# Mutating an antibody Fv against an IS110 family transposase

The target was an IS110 family transposase from Acidianus brierleyi: MERKIKPKVFAIDVGESRLVATKMEINNNTVKEADTREFKYNEEGLKELIKFLEGYEEGIMEATGVYFYHVYNVLRDNGLKVNVINPVQTVEVLGKKTDKNDSIRLAIAYAAGTVKGSYQREKCKN

The starting Fv, with its heavy chain (HC) and light chain (LC) each numbered sequentially: VH: QVELVQSGAEVKKPGESLKISCKGSGYDFRYGSIGWVRQAPGKGLEWMGIINPLVDSTRYSPSFQGQVTISADKSISTAYLQWSSLKASDTAMYYCARRSREIESQTPAYWGQGTLVTVSS VL: DIALTQPASVSGSPGQSITISCTGTSSVIEDNDDISWYQQHPGKAPKLMIYEVSKRPSGVSNRFSGSKSGNTASLTISGLQAEDEADYYCSSILNPRSSWVFGGGTKLTVL

Modelled complex:
């Protein structure tokens, strides 16, 4: 099966007080660039997140808790395509949790097309 | 509901300055970009530029770079389009517009009612 | 230098189907799914009729449909009605955080 590799993607791990975002560039099936950064969960942190993702157009995030909704909507309001995957699908794709940053593993899976996620219409009405 | 309400029609002379406004309501203005679109009489839609209030960034169409200033005041949820010296060729309808959270596309779905600017000697 | 080309005018009779074309480059049309169509009646703001090539917003009649083949996007209006007489613009969002591109517009006349 020929999946097309997404050349520039991001993934966001949203917590109660902070966000962890990974952005990466993939060239010839090899991660060429990758960068992971933490942001506070407030207006200034969201501003920094949007600047961090400059040049990127699409990514994925896990739908955990209520805190993901605001981030999801802010990213989309700033022109980014963001897909959502539920926690059950995350475990099925990534396997057992580790001490590693899940945003890195999710970005890789999204770029490779092994996880797709979906648009969350009902979450956009806030 | 999301609304974009623009300032009223303007009749100006060449050389005068002008600042028109677009007030957004029904959403958090800090987190939504506003674009400006020009439509000269009998002509098509032309994108002028877009402002992102969250990061205070503005991007202009090449045709309008240096010709207008786009700005915003987050404290009153208002975007602005400004000329330092109007020309007769600036006579047009000007729209502000924003995407909808209810659709996946980034295309503008909410449009202001338009501000007619007439510049004549 | 980015352009979307539409015919200046098209016409049809009530009940017929018409198609309005919108042609651009690979980066603007073929490889970009953020393509939309707007209807504009005189003195009114544009109304979004189609987004993402072929999707309709809530409240838009299924008489309006969109498609894309190669570098050409198309808006098809079936069961043409007098109220469909308006200007129609195609649009492409390039790099969603950067720029909006509009076609030159097509005047639809219902005869």
């Amino acid at each position: 099966m020929e999946r097309k590799i997404k050349p520039k993607v991001f993934a966001i791990d949203v917590g109660e007080s902070r966000l962890v975002a990974t952005k990466m560039e993939i060239n010839n099936n090899t991660v060429k660039e990758a960068d992971t950064r933490e942001f506070k969960y407030n207006e200034e942190g969201l501003k920094e997140l949007i600047k961090f993702l400059e040049g990127y157009e699409e990514g994925i995030m896990e739908a955990t808790g209520v805190y993901f909704y605001h981030v999801y909507n802010v990213l989309r309001d700033n022109g980014l395509k963001v897909n959502v995957i539920n926690p059950v699908q995350t475990v099925e794709v990534l396997g057992k949790k580790t001490d590693k940053n899940d945003s890195i593993r999710l970005a890789i899976a999204y770029a490779a097309g092994t996880v797709k996620g979906s648009y969350q219409r009902e979450k956009c009405k806030n | 509901q999301v609304e974009l309400v623009q300032s009223g029609a303007e009749v100006k002379k060449p050389g005068e300055s002008l600042k028109i406004s677009c007030k957004g309501s029904g959403y958090d203005f800090r987190y939504g970009s506003i674009g400006w679109v020009r439509q000269a009489p009998g002509k098509g839609l032309e994108w002028m530029g877009i402002i992102n209030p969250l990061v205070d960034s503005t991007r202009y169409s090449p045709s309008f770079q240096g010709q207008v200033t786009i700005s915003a005041d987050k404290s009153i949820s208002t975007a602005y389009l400004q000329w330092s010296s109007l020309k007769a060729s600036d006579t047009a309808m000007y729209y502000c517009a924003r995407r909808s959270r209810e659709i996946e596309s980034q295309t503008p779905a909410y449009w202001g009612q338009g501000t007619l600017v007439t510049v004549s000697s | 230098d980015i352009a979307l080309t539409q015919p200046a005018s098209v016409s049809g009779s009530p009940g017929q189907s018409i198609t309005i074309s919108c042609t651009g480059t690979s980066s603007v049309i073929e490889d970009n799914d953020d393509i939309s169509w707007y209807q504009q009646h005189p003195g009114k703001a544009p109304k979004l009729m189609i987004y993402e090539v072929s999707k309709r917003p809530s409240g838009v009649s299924n008489r309006f449909s969109g498609s894309k083949s190669g570098n050409t996007a198309s808006l098809t209006i079936s069961g043409l009605q007098a109220e469909d007489e308006a200007d129609y613009y195609c649009s492409s969002i390039l790099n969603p955080r950067s720029s909006w591109v509009f076609g030159g517009g097509t005047k639809l006349t219902v005869l």

All structures and effects on binding were computed, and none was measured by experiment.

## 1. HC Leu54 in CDR-H2

With aspartate in place of HC Leu54, the predicted complex appeared far less stable than the starting one. Leucine had rested against target Lys47, and the variant could not be placed reliably. Although aspartate can pair with lysine, nonpolar contact probably mattered more here. The starting Fv remained the working design.

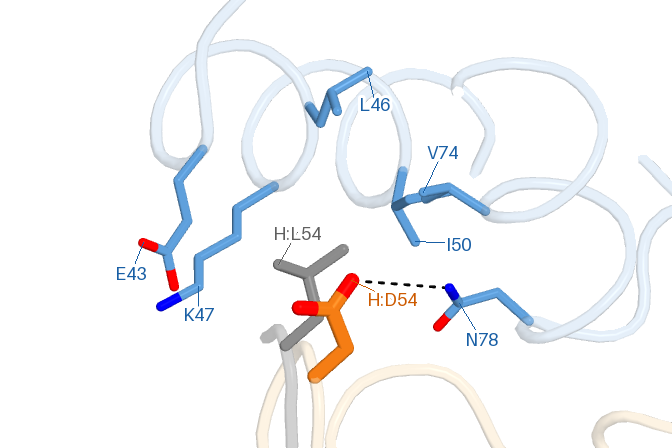
Aspartate in place of HC Leu54 near target Leu46 and Lys47, with the old side chain gray, the new one orange and target residues blue. The close-ups each come from a single predicted structure, whose polar contacts are dashed; only those that persist from model to model count as bonds in the text.

## 2. HC Glu102 in CDR-H3

The predicted effect of tryptophan in place of HC Glu102 was a reduction in binding. Glutamate had made backbone hydrogen bonds with target Tyr119 and Arg121. Such bonds need not depend on the side chain, and without a dependable new pose the cause stayed unclear.

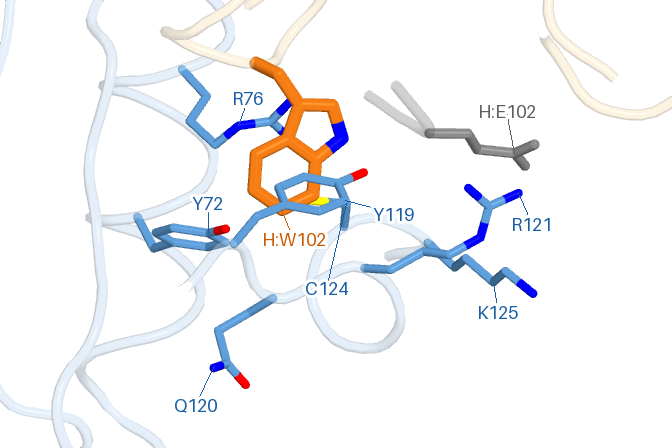
Tryptophan in place of HC Glu102, overlaid on the earlier pose near target Tyr119 and Arg121.

## 3. HC Tyr31 in CDR-H1 and HC Gln106 in CDR-H3

In silico, with asparagine in place of HC Tyr31 and threonine in place of HC Gln106, affinity declined sharply. The tyrosine had covered target Leu46, His70 and Val74, while the glutamine had touched target Gly79. No convincing pose emerged, and neither mutation could be blamed alone.

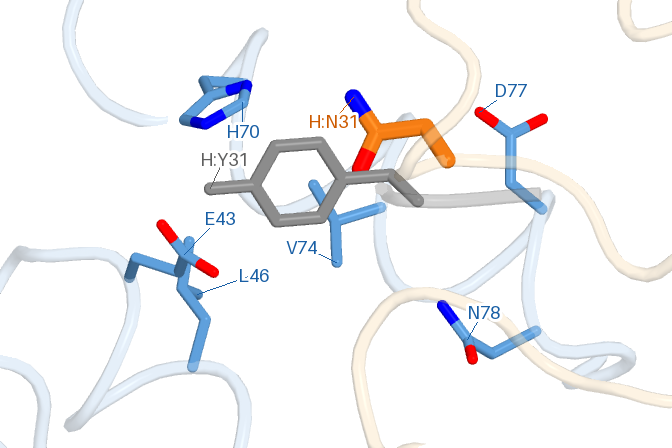
Asparagine in place of HC Tyr31, overlaid on the earlier pose near target Leu46, His70 and Val74.

## 4. HC Tyr31 in CDR-H1

Aspartate in place of HC Tyr31 yielded a binder predicted to be about equivalent to the working design. The Fv adopted a different pose, trading the ring's packing for a hydrogen bond to target His70. The ring thus seemed dispensable, at least in that arrangement. The mutation was not kept.

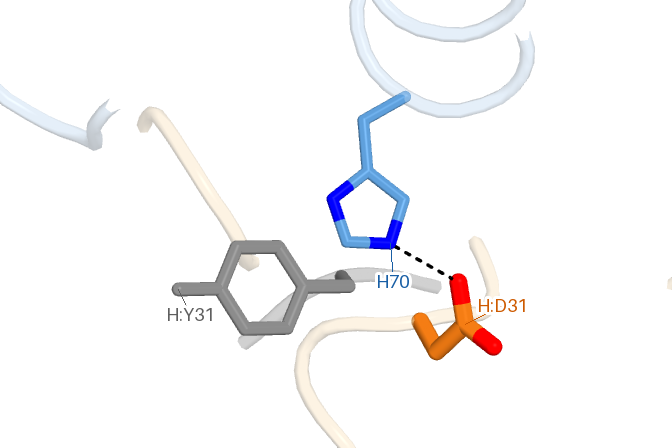
Aspartate in place of HC Tyr31 beside target His70, with the old binder overlaid on the new pose.

## 5. HC Arg99 in CDR-H3

The variant with aspartate in place of HC Arg99 greatly underperformed the working design in predicted binding. Arginine had formed a salt bridge with target Asp77 while lying against target Arg76, despite their like charges. The variant had no reliable pose, plausibly because attraction to target Asp77 had become repulsion.

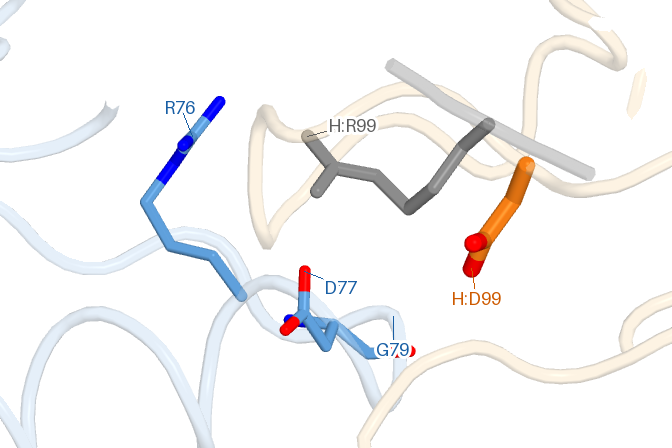
Aspartate in place of HC Arg99, overlaid on the earlier pose near target Arg76 and Asp77.

## 6. HC Arg59 in CDR-H2 and LC Arg97 in CDR-L3

Carrying serine in place of HC Arg59 and lysine in place of LC Arg97, the modelled complex appeared about as stable as the working design. HC Arg59 had paired with target Glu54, and LC Arg97 had only grazed target Glu54 and Asn78. Neither replacement held a steady contact, and the salt bridge from HC Arg98 to target Asp77 also disappeared. Both bridges seemed expendable, but the mutations were not kept.

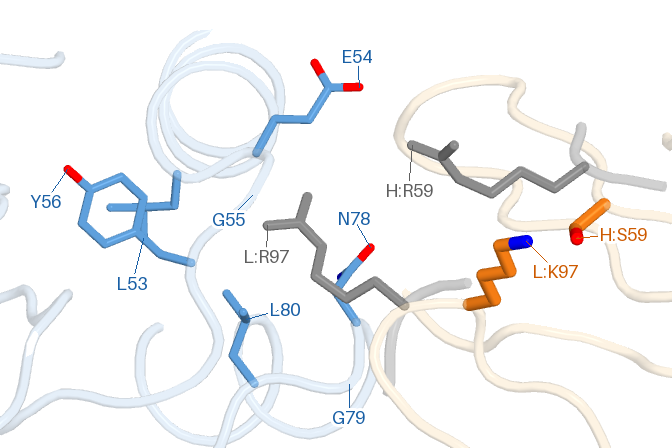
Serine in place of HC Arg59 and lysine in place of LC Arg97, near target Glu54 and Asn78.

## 7. HC Glu104 and HC Gln106 in CDR-H3

The computed effect of asparagine in place of HC Glu104 and phenylalanine in place of HC Gln106 was an improvement in binding. Asparagine preserved the packing against target Tyr119 and added a hydrogen bond to target Arg76. Where glutamine had reached only target Gly79, phenylalanine spanned target Arg76, Gly79, Leu80 and Lys81. LC Asn95 also gained a hydrogen bond to target Glu57.

A flat ring plausibly suited the exposed glycine backbone and the hydrocarbon stems of arginine and lysine, although neither mutation was tested alone. This variant became the working design.

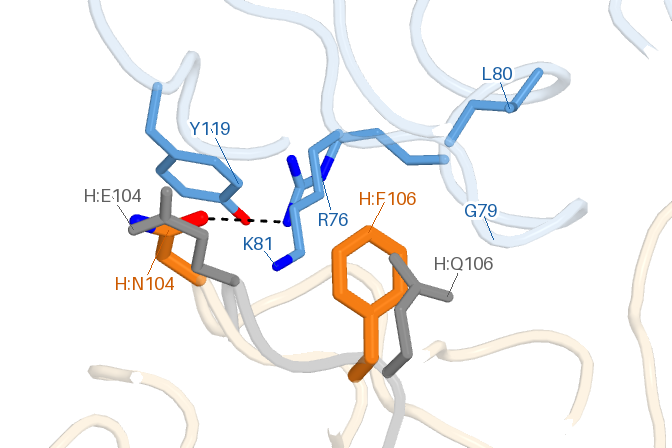
Asparagine in place of HC Glu104 and phenylalanine in place of HC Gln106, near target Arg76, Gly79, Lys81 and Tyr119.

## 8. HC Arg101 in CDR-H3

In silico, affinity with histidine in place of HC Arg101 was on par with the working design. In a shifted pose, histidine retained packing against target Asn73 and Asp77 and replaced the salt bridge to the latter with a hydrogen bond. New backbone hydrogen bonds with target Tyr69 and Asn73 may have offset the one lost with target Tyr119. Arginine stayed.

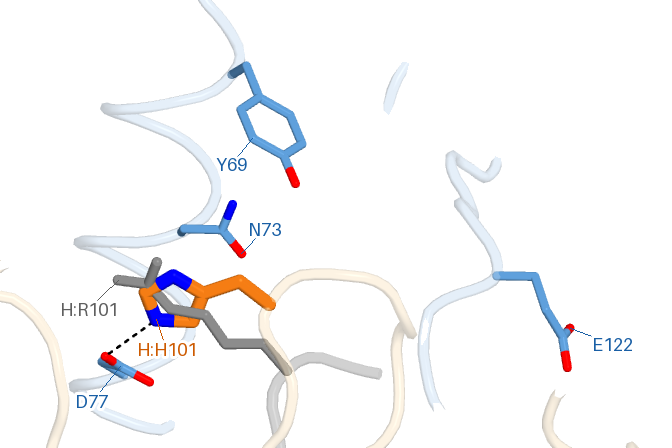
Histidine in place of HC Arg101, near target Tyr69, Asn73 and Asp77.

## 9. HC Ser33 in CDR-H1 and HC Arg98 in CDR-H3

Arginine in place of HC Ser33, together with tyrosine in place of HC Arg98, yielded a binder predicted to be far looser. Serine had just brushed target Asp77, with which HC Arg98 had formed a salt bridge. No trustworthy pose was found. Variants 6 and 8 had tolerated losing that bridge, so crowding or disturbed loop structure seemed likelier causes.

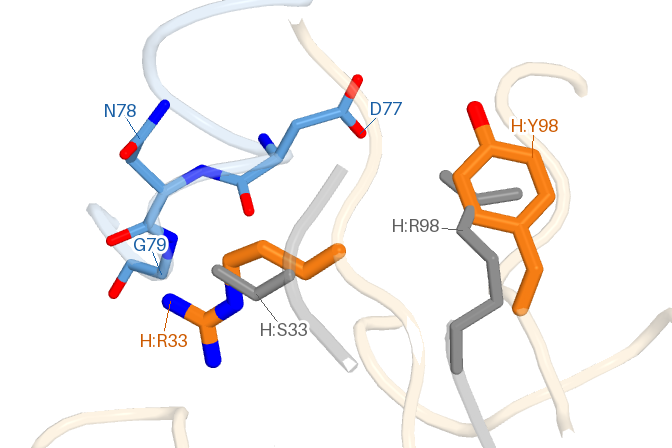
Arginine in place of HC Ser33 and tyrosine in place of HC Arg98, near target Asp77 and Asn78.

## 10. HC Arg101 in CDR-H3 and LC Arg97 in CDR-L3

With tyrosine in place of both HC Arg101 and LC Arg97, predicted binding fell far short of the working design. HC Arg101 had engaged target Asn73, Asp77, Tyr119 and Glu122, and LC Arg97 by then contacted target Asn78 and the backbone of target Tyr56. Either rigid ring may have fitted poorly, but the pose was too uncertain to tell.

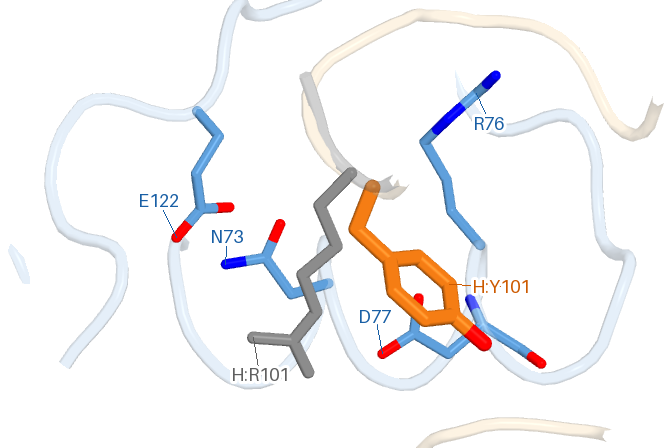
Tyrosine in place of HC Arg101, overlaid on the earlier pose near target Asn73 and Asp77.

## 11. HC Ile103 in CDR-H3

Carrying glutamate in place of HC Ile103, the modelled complex appeared far less stable than the working design. A backbone hydrogen bond with target Tyr119 gave way to glancing contact with target Arg121 and Lys123. The pose shifted, costing the salt bridges of HC Arg59 and HC Arg98 and the packing of HC Arg101 against target Asp77. The new charge may have displaced the loop.

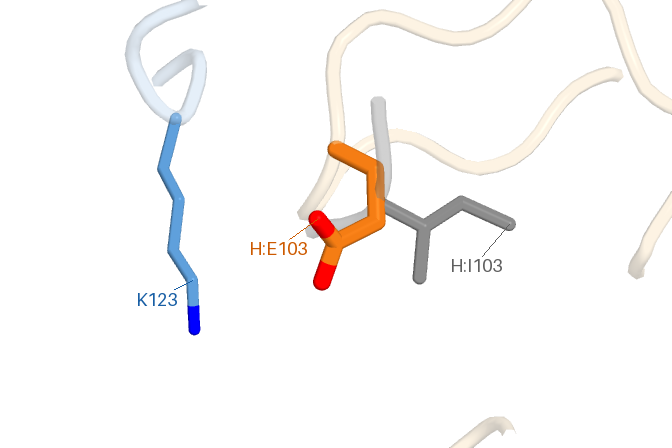
Glutamate in place of HC Ile103 near target Lys123, with the old binder overlaid on the new pose.

## 12. HC Glu102 in CDR-H3

The predicted effect of serine in place of HC Glu102 was a reduction in binding. Glutamate had only skimmed target Tyr119 and Arg121 in this working design, and serine scarcely reached target Cys124. The arginine contacts lost in variant 11 vanished again, suggesting an indirect effect.

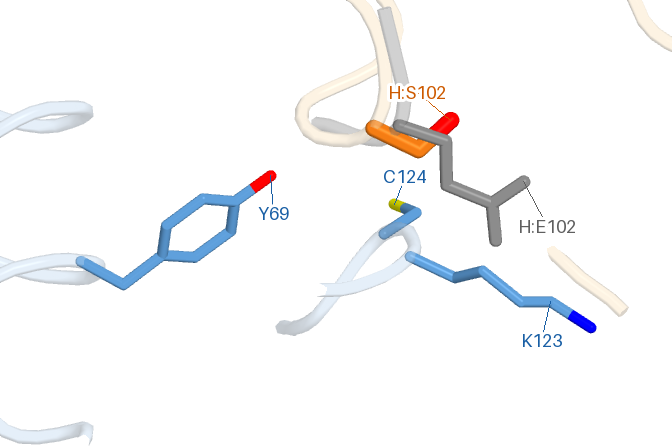
Serine in place of HC Glu102 near target Cys124, with the old binder overlaid on the new pose.

## 13. HC Asn52 in CDR-H2

In silico, affinity with leucine in place of HC Asn52 improved over the working design. A hydrogen bond to target Asn78 became packing against the same residue. HC Tyr31 gained a backbone hydrogen bond with target Asn78 and LC Arg97 reached target Gly79, although HC Ile103 lost its bond with target Tyr119.

Leucine may have shielded target Asn78 while a neighbouring loop supplied a polar partner. This variant became the working design.

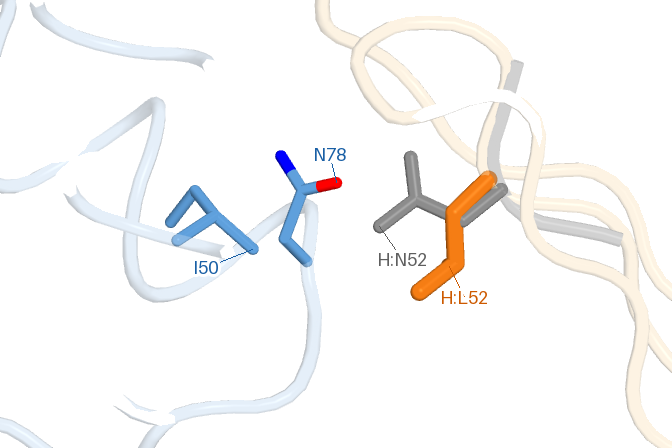
Leucine in place of HC Asn52, near target Ile50 and Asn78.

## 14. HC Gly32 in CDR-H1

Glutamate in place of HC Gly32 yielded a binder expected to be far looser. Glycine had sat just within reach of target Asp77, and the variant had no credible pose. Added bulk and negative charge beside that aspartate were plausible causes.

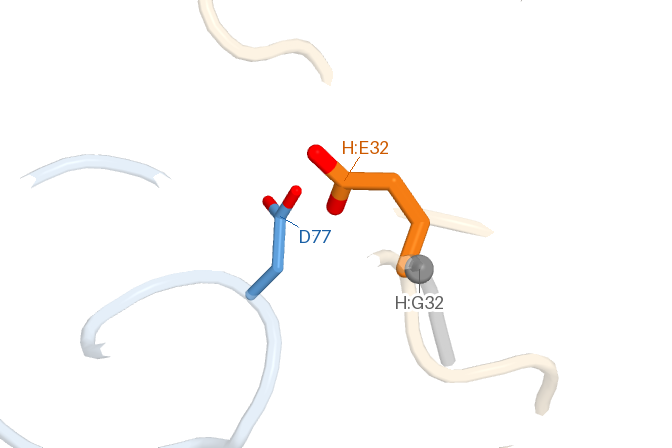
Glutamate in place of HC Gly32, overlaid on the earlier pose beside target Asp77.

## 15. HC Val55 in CDR-H2

The variant with tyrosine in place of HC Val55 underperformed the working design in predicted binding. Valine had nestled among Lys47, Ile50 and Lys51 on a target helix, whereas tyrosine met only target Lys47. The compact side chain apparently fitted that surface better.

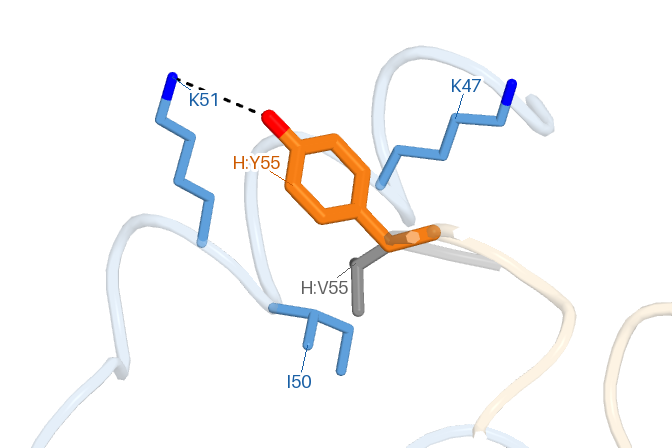
Tyrosine in place of HC Val55, near target Lys47, Ile50 and Lys51.

## 16. HC Asn104 in CDR-H3

Carrying leucine in place of HC Asn104, the modelled complex appeared as stable as the working design. Both residues lay against target Tyr119 and hydrogen-bonded with target Arg76, leucine through the backbone. The side-chain amide therefore seemed unnecessary, though asparagine was retained.

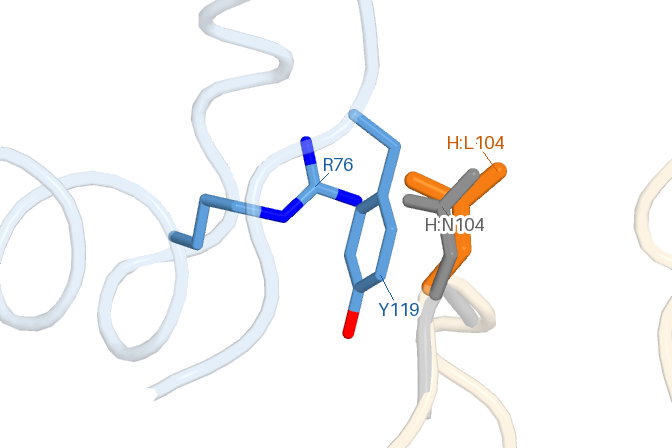
Leucine in place of HC Asn104, near target Arg76 and Tyr119.

## 17. HC Arg99 and HC Glu102 in CDR-H3

The computed effect on binding of lysine in place of HC Arg99 and tyrosine in place of HC Glu102 was neutral. Lysine preserved the contact with target Arg76 and the salt bridge to target Asp77, suggesting that positive charge was what mattered. Tyrosine exchanged a faint contact with target Arg121 for packing against target Glu122, which also paired with HC Arg101. Neither mutation was kept.

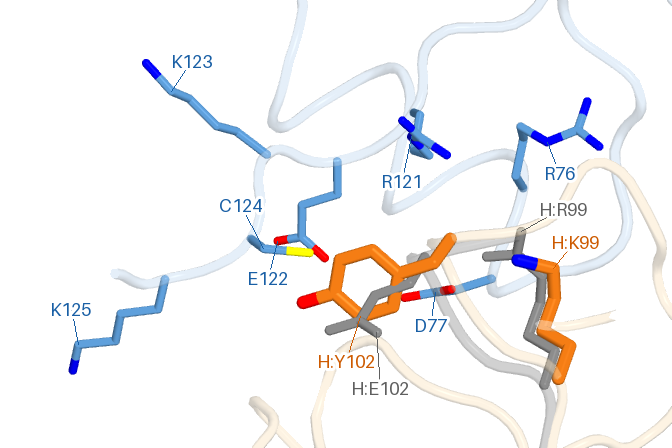
Lysine in place of HC Arg99 and tyrosine in place of HC Glu102, near target Arg76, Asp77 and Glu122.

## The overall best design

Variant 13, carrying HC Leu52, HC Asn104 and HC Phe106, was predicted to bind far better than the starting Fv, with moderate confidence in its interface: VH: QVELVQSGAEVKKPGESLKISCKGSGYDFRYGSIGWVRQAPGKGLEWMGIILPLVDSTRYSPSFQGQVTISADKSISTAYLQWSSLKASDTAMYYCARRSREINSFTPAYWGQGTLVTVSS VL: DIALTQPASVSGSPGQSITISCTGTSSVIEDNDDISWYQQHPGKAPKLMIYEVSKRPSGVSNRFSGSKSGNTASLTISGLQAEDEADYYCSSILNPRSSWVFGGGTKLTVL

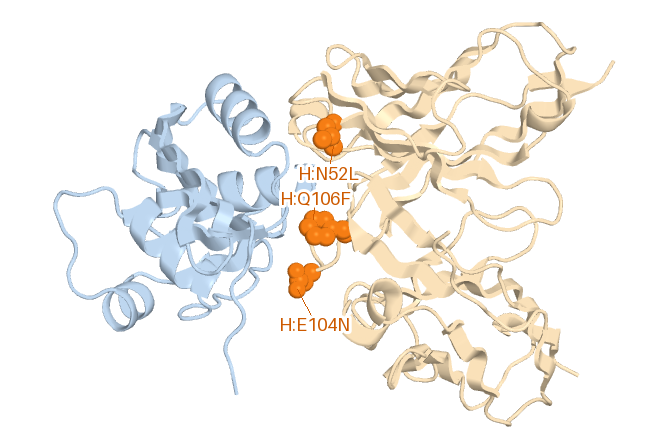
The final complex, with the target pale blue, the binder pale orange and the mutated side chains as orange spheres.

## What the predictions favored

The modelled interface centered on target Arg76 through Lys81. Target Asp77 was paired with HC Arg98, Arg99 and Arg101. The predictions favored a positive charge at HC position 99, while HC position 101 also accepted a hydrogen-bonding histidine.

Around that core they favored nonpolar packing: HC Leu52 against target Asn78, HC Leu54 and Val55 along the helix bearing target Lys47, and HC Phe106 over target Gly79, accompanied by asparagine or leucine at HC position 104.

They disfavored acidic residues at HC positions 32, 54, 99 and 103, tyrosine at HC position 55, and tryptophan or serine at HC position 102. Paired mutations that put large new side chains near target Asp77 and Asn78 also fared poorly, so the predictions favored preserving the fit there and extending the packing beside it.